Edits to a minibinder against a protein tyrosine phosphatase

The target was a protein tyrosine phosphatase.

Target sequence: MKKVCFVCLGNICRSPMAEFVMKSMASPDELQVESRATSGWEHGNPIHHGTQSLLQQYQISYDTKKTSQQITSLDFEAFDYIIGMDSHNIRDLKQMSKHQWDSKIHLFIEGGVPDPWYTGDFEETYRLVKAGCQHWLSQISAEHESHVEIDE

Starting binder sequence: MTIEERLQALAEEAAEQSDNPEEFADYVDDRLFAIAREAEEAGLADEFDRLYDIYKEQYRLGYQEFEAEYEARRRAQQ

This is the structural model for those sequences.
Amino acid sequence: MKKVCFVCLGNICRSPMAEFVMKSMASPDELQVESRATSGWEHGNPIHHGTQSLLQQYQISYDTKKTSQQITSLDFEAFDYIIGMDSHNIRDLKQMSKHQWDSKIHLFIEGGVPDPWYTGDFEETYRLVKAGCQHWLSQISAEHESHVEIDE
Amino acid sequence: MTIEERLQALAEEAAEQSDNPEEFADYVDDRLFAIAREAEEAGLADEFDRLYDIYKEQYRLGYQEFEAEYEARRRAQQ
Repeated sequence: MKKVCFVCLGNICRSPMAEFVMKSMASPDELQVESRATSGWEHGNPIHHGTQSLLQQYQISYDTKKTSQQITSLDFEAFDYIIGMDSHNIRDLKQMSKHQWDSKIHLFIEGGVPDPWYTGDFEETYRLVKAGCQHWLSQISAEHESHVEIDE
Repeated sequence: MTIEERLQALAEEAAEQSDNPEEFADYVDDRLFAIAREAEEAGLADEFDRLYDIYKEQYRLGYQEFEAEYEARRRAQQ
């Protein structure tokens, strides 16, 4: 089972949306999905109301008790995929891990996902997040299938 | 400059240094990340968090004002 971590600056808008959108596309038996922040200043704060409203609108289940958490060194070790929502997240993740984990760190989509905290456009964010989650689920599933005959 | 003075000036700096809304947001976020890291190293992480909560709306509102002016200029050029 692969472990996926979506990361944005605050872990209240983009990365929680990606977490729960991907969870809605995959069985928990197939994939473990979480999300984190690069920064600590939203720590303990709930998912942004705009993201919550968007998830409710599209009838996507989410953990109403989830709060923002900054990514830790244990997270860098534990996750198979660490996926930043924009290029600044990628730069920061590599710096925070002192480039020890660069092979796990990936950009979500080409061009990144604009931050709806600034733009206010949660529909745009959802459109991009849905497409990116479909892509990543396909990529991760293909990698998993290539290992199917080893020991399980 | 103190942490507060840097946070207070940030939206105006971003407006002066940016050519488009994406650069505005990037400027603010990069500076916030740097200031937060410096505050943590100095043992002032709680002070940064408190001040960020006070000033964060200035960054969102500053972005919206900057974006509106940017789009008006683009329409005028067409």

All structures and changes in binding described here came from prediction, not from measurement.

1. The double edit D30E and L32I was predicted to diminish binding severely. In the binder's second helix, D30 had formed a salt bridge with the target's R91, and L32 had rested against the target's W41. The mutant could not be placed reliably on the target. A longer acid might have misaligned the bridge, or a beta-branched residue might have fitted the helix poorly, but the two effects could not be separated.

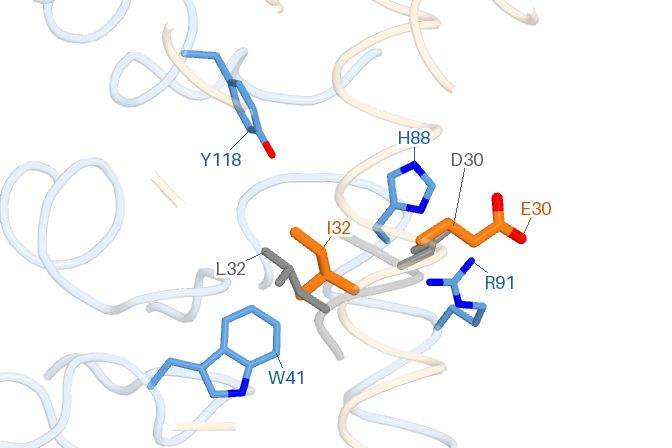
D30E and L32I, with old side chains in gray, new ones in orange and the target's W41, H88, R91 and Y118 in blue. These views use one predicted model apiece and draw its polar contacts as dashes; the discussion ignores those that don't recur across predictions.

2. Combining D30W with R60F caused a large drop in predicted binding. These edits removed the charge that paired with the target's R91 and the third-helix arginine that lay against the target's W117. Again no trustworthy binding mode emerged, so either bulky aromatic could have been responsible.

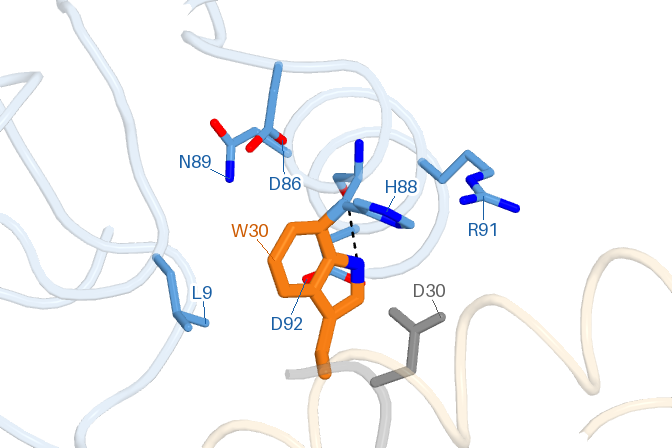
D30W near the target's H88, N89, R91 and D92.

3. A45P left predicted binding essentially unchanged. Neither residue at this third-helix position made a lasting contact with the target, which probably explained the tolerance, although the binder's F33 lost touch with the target's S39. The starting design remained the parent sequence.

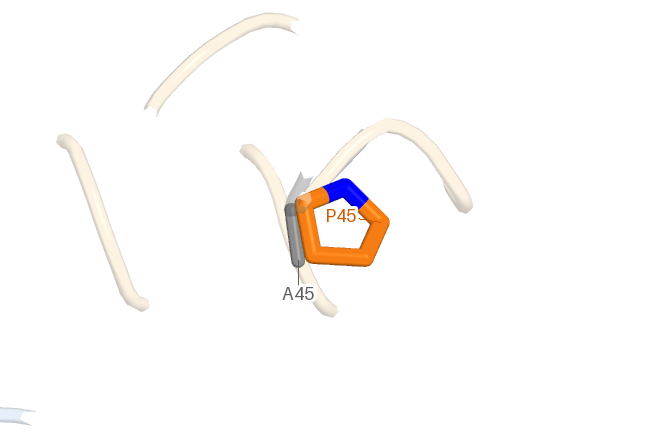
A45P, with no target residue close enough to be drawn.

4. Together, A36E and E67R were predicted to boost binding. In the second helix, A36 had simply touched the target's W41, whereas glutamate both lay against it and hydrogen-bonded to it. In the third helix, E67 had made no steady contact, but arginine reached the target's T119 and bonded to its backbone. These gains apparently outweighed losses elsewhere, including hydrogen bonds from the binder's D26 and Y52 to the target's H88 and W41, respectively. Neither edit could be credited alone, and both entered the parent sequence.

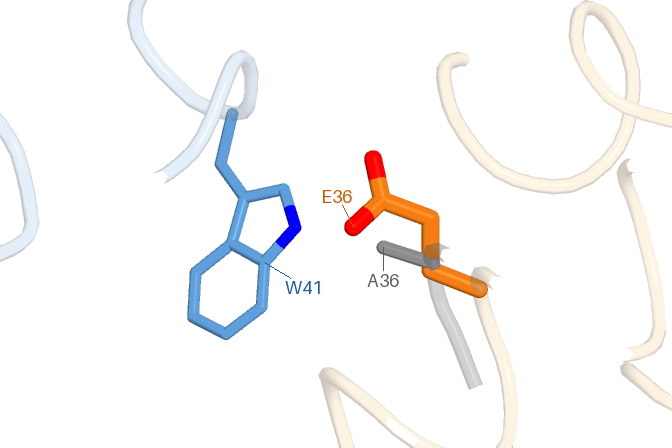
A36E beside the target's W41.

5. Y52R was predicted to diminish binding sharply. This third-helix tyrosine had packed against the target's W41 and hydrogen-bonded to the target's E42. Arginine kept contact with the tryptophan but made no bond to the glutamate, despite its complementary charge. A flexible chain was probably a poor substitute for a rigid ring with a well-placed hydroxyl.

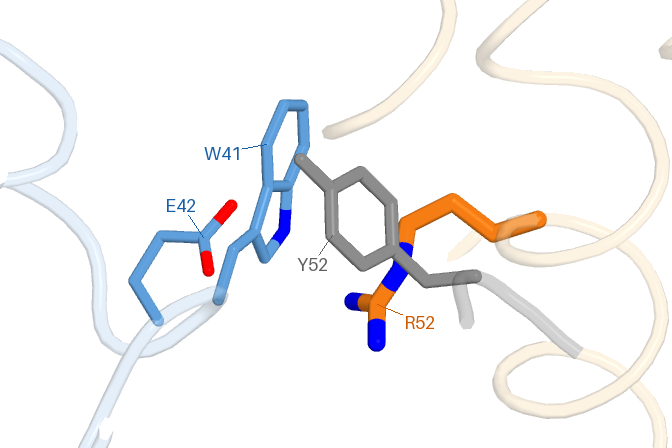
Y52R with the target's W41 and E42.

6. With D49Q, the prediction was a boost in binding. The aspartate, in the third helix, had had no stable partner on the target. The longer, neutral glutamine lay against the target's W41 and hydrogen-bonded to its backbone, plausibly anchoring that loop. Other contacts shifted both ways: the binder's D26 regained its bond to the target's H88, while the binder's E36 lost its bond to W41 and its K56 lost a salt bridge to the target's E42. The edit was carried forward.

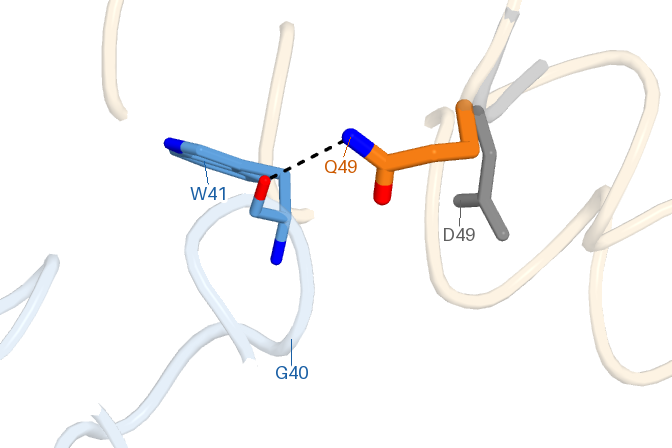
D49Q next to the target's G40 and W41.

7. Y63V brought a steep fall in predicted binding. Tyrosine and valine at this third-helix position both touched the target's Y118, but in the mutant the binder's R67 no longer bonded to the backbone of the target's T119. The small, branched side chain presumably covered less of this surface than the ring had.

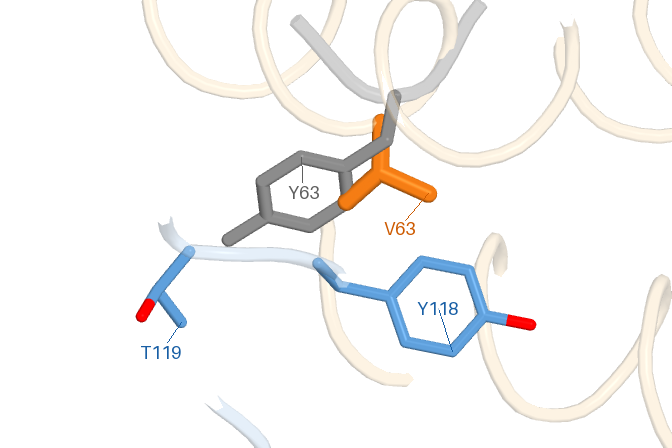
Y63V facing the target's Y118 and T119.

8. The mutant carrying F48R and Y52M was predicted to diminish binding. Both third-helix aromatics had pressed against the target's W41. Their replacements still reached it, and R48 also touched the target's G40, but methionine could not reproduce the hydrogen bond that Y52 had by then regained with W41. Farther away, the binder's D29 let go of the target's Y118 while its F24 moved against that residue, suggesting a shifted pose. The cost could not be assigned to one edit.

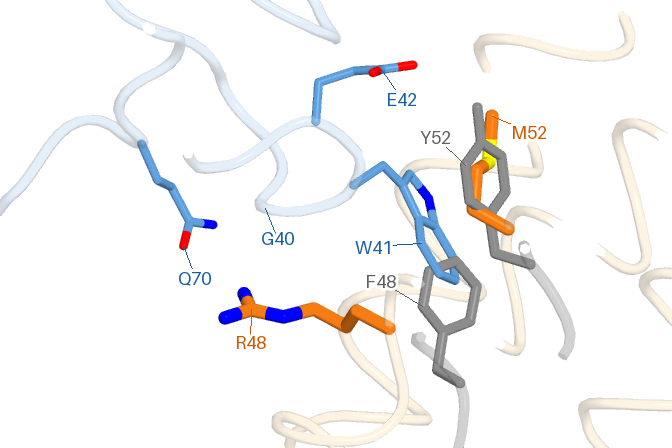
F48R and Y52M near the target's G40, W41 and E42, with the old binder laid onto the new pose.

9. Y52E was expected to diminish binding greatly. The tyrosine's packing and hydrogen bond with the target's W41 gave way to a complex that could not be modelled with confidence. Repulsion from the target's E42 may have contributed, but since positive and neutral replacements had also fared poorly, loss of the tyrosine itself was the simpler inference.

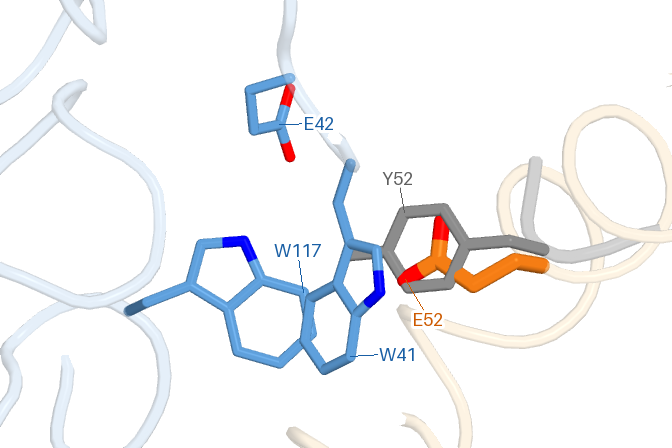
Y52E among the target's W41, E42 and W117.

10. A25I was predicted to boost binding. Alanine at this second-helix position already touched the target's Y118, and isoleucine probably buried more of that ring. The binder's E36 recovered its hydrogen bond to the target's W41, and its K56 recovered the salt bridge to the target's E42. The binder's D29 stopped packing against Y118 but also moved away from the like-charged D115 of the target. This mutant became the parent sequence.

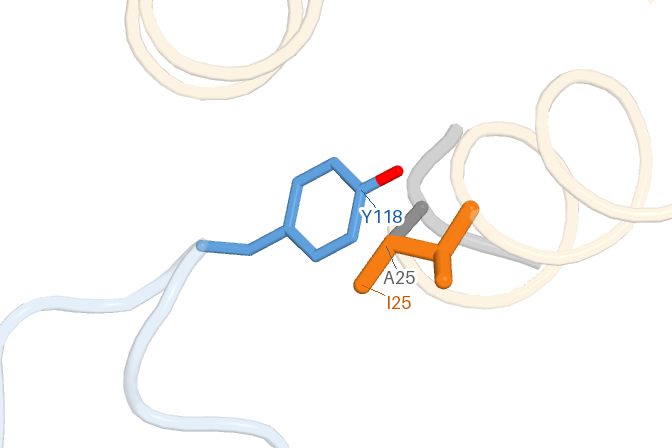
A25I against the target's Y118.

11. Pairing D26N with R67Q made no appreciable difference to predicted binding. In the second helix, asparagine kept the aspartate's contact with the target's H88 and added a hydrogen bond. R67 had by then only grazed the target's T119, and glutamine made no steady contact. Either both edits were minor or they offset each other, and neither was kept.

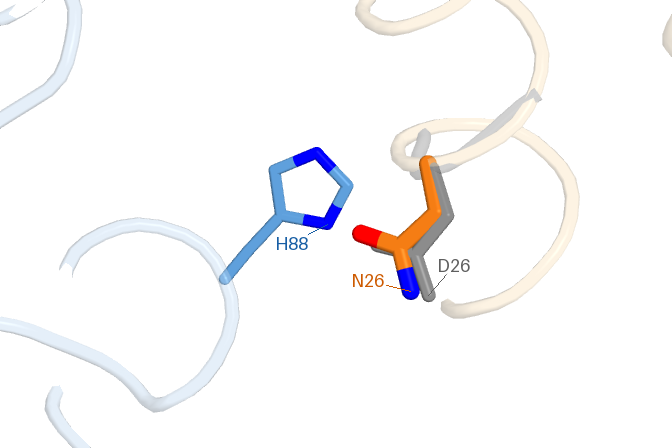
D26N alongside the target's H88.

12. For E36L, the predicted outcome was heavily diminished binding. Glutamate had offered the target's W41 both packing and a hydrogen bond, while leucine scarcely reached it. Hydrophobicity alone was apparently not enough here, where a slender chain with a polar tip could do both jobs.

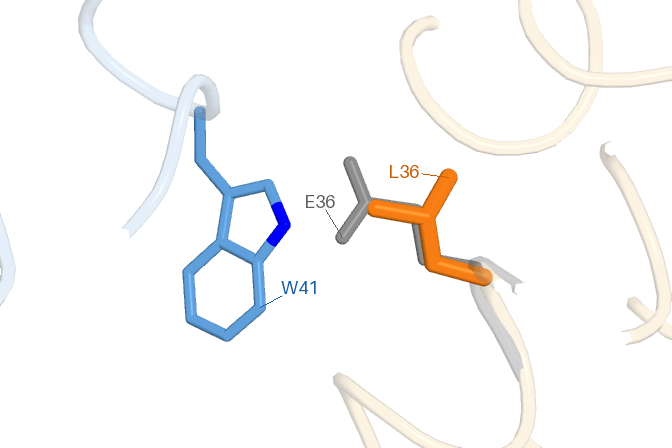
E36L and the target's W41.

13. Predicted binding was diminished by Q49R. Glutamine had engaged the target's W41 through packing and a backbone hydrogen bond. Arginine bonded instead to the backbone of the target's H43, and the binder's Y63 lost contact with the target's T119. With aspartate seemingly too short and arginine too long, glutamine appeared to have the reach that W41 required.

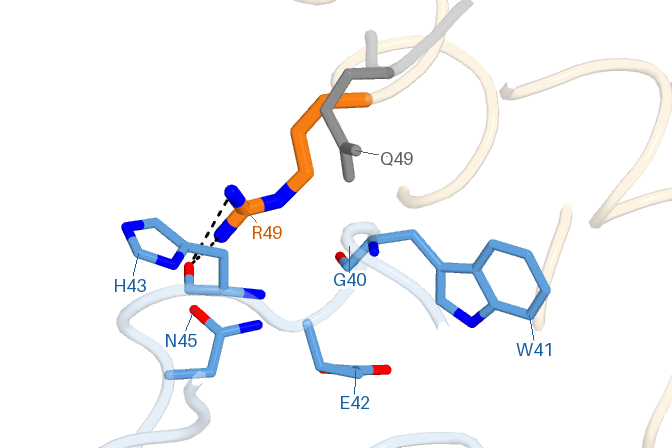
Q49R by the target's G40, W41, E42, H43 and N45.

14. I25L was predicted to diminish binding. Leucine still lay against the target's Y118, but the binder's D29 lost its hydrogen bond to that tyrosine. Because the two isomers differ only in branching, shape probably mattered as well as size, perhaps by setting the position of the ring.

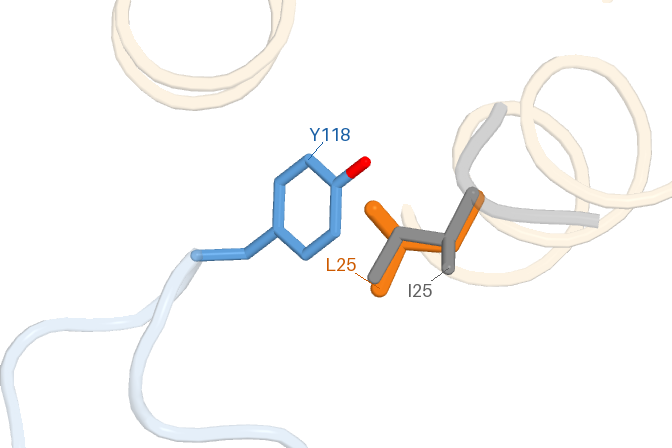
I25L at the target's Y118.

15. D29N and Y59L in combination diminished predicted binding. In the second helix, asparagine preserved the hydrogen bond to the target's Y118 but exchanged contact with the target's L9 for W41. In the third, Y59 had only brushed Y118, and leucine had no steady partner. The binder's Q49 also switched its backbone bond from W41 to the target's H43, and the binder's D53 came near the like-charged E42 of the target. This rearrangement may have explained the loss, though neither edit was isolated.

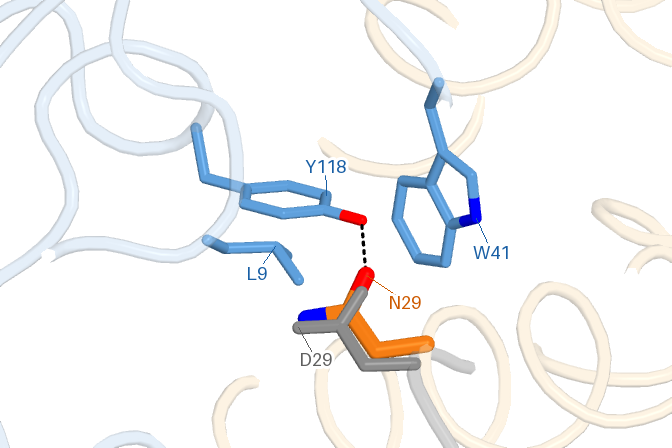
D29N with the target's L9, W41 and Y118.

16. E22D had a negligible effect on predicted binding. Neither acid at this second-helix position held a contact with the target, so shortening it probably cost nothing. The parent sequence was retained.

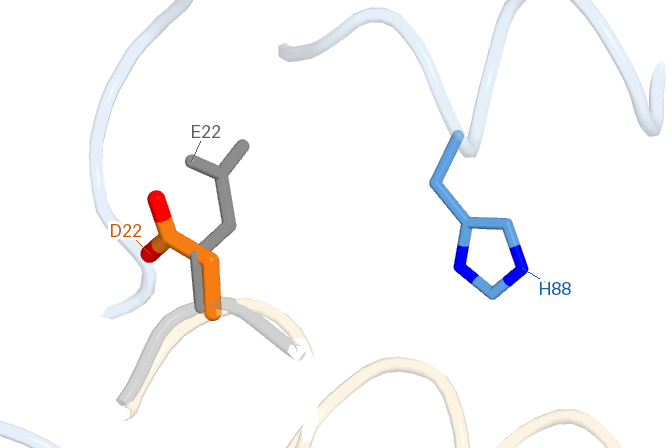
E22D in the vicinity of the target's H88.

17. Y63L was predicted to diminish binding substantially. Tyrosine had spanned the target's Y118 and T119, whereas leucine reached only Y118. The binder's Q49 again traded its bond to the target's W41 for one to H43. Taken with the valine mutant, this suggested that smaller aliphatic residues could not replace the broad ring.

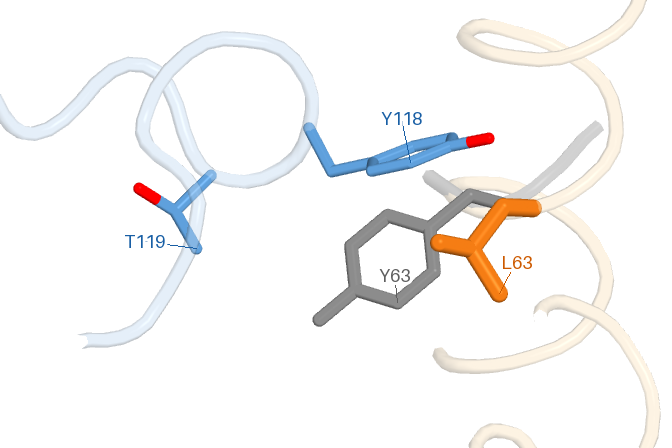
Y63L opposite the target's Y118 and T119.

18. K56Y produced a large decline in predicted binding. This third-helix lysine had laid its hydrocarbon stem against the target's W117 and formed a salt bridge with the target's E42. Tyrosine kept the packing but could not supply the charge, which was the likely reason for the loss.

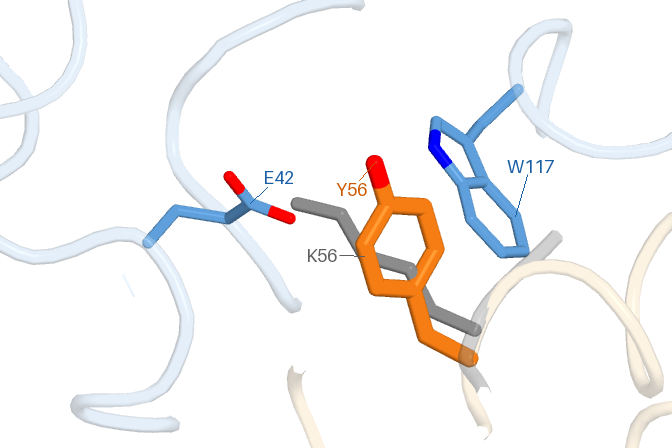
K56Y with the target's E42 and W117.

The best design overall was the parent sequence established by mutant 10, carrying A25I, A36E, D49Q and E67R. It was predicted to bind far better than the starting design, with a confidently modelled interface.

Final binder sequence: MTIEERLQALAEEAAEQSDNPEEFIDYVDDRLFAIEREAEEAGLADEFQRLYDIYKEQYRLGYQEFRAEYEARRRAQQ

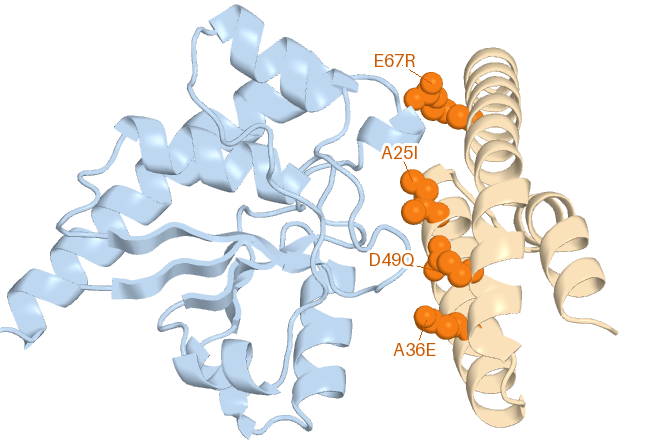
The final complex, with the target in pale blue, the binder in pale orange and side chains that differ from the start as orange spheres.

The predictions favored a binder that held two aromatic patches on the target, the loop at W41 and the helical stretch from W117 to T119. Around W41, the binder's L32, F33, F48 and Y52 supplied nonpolar packing, with tyrosine preferred at 52. Binder positions 36 and 49 did best with glutamate and glutamine, whose stems packed against the tryptophan while their tips formed hydrogen bonds.

At the second patch, the predictions favored isoleucine at binder position 25 and tyrosine at 63 against the target's Y118, which also hydrogen-bonded to the binder's D29 and, through its backbone, Q64. The binder's K56 and R60 covered the target's W117, with K56 also pairing with the target's E42. The salt bridge from the binder's D30 to the target's R91 persisted, although it was never tested alone.

The predictions disfavored replacing the binder's rings at 52 and 63, putting leucine at 25 or 36, lengthening 49 to arginine, or exchanging the charge at 56 for an aromatic. The edits at binder positions 22 and 45, away from the contacts, made little difference.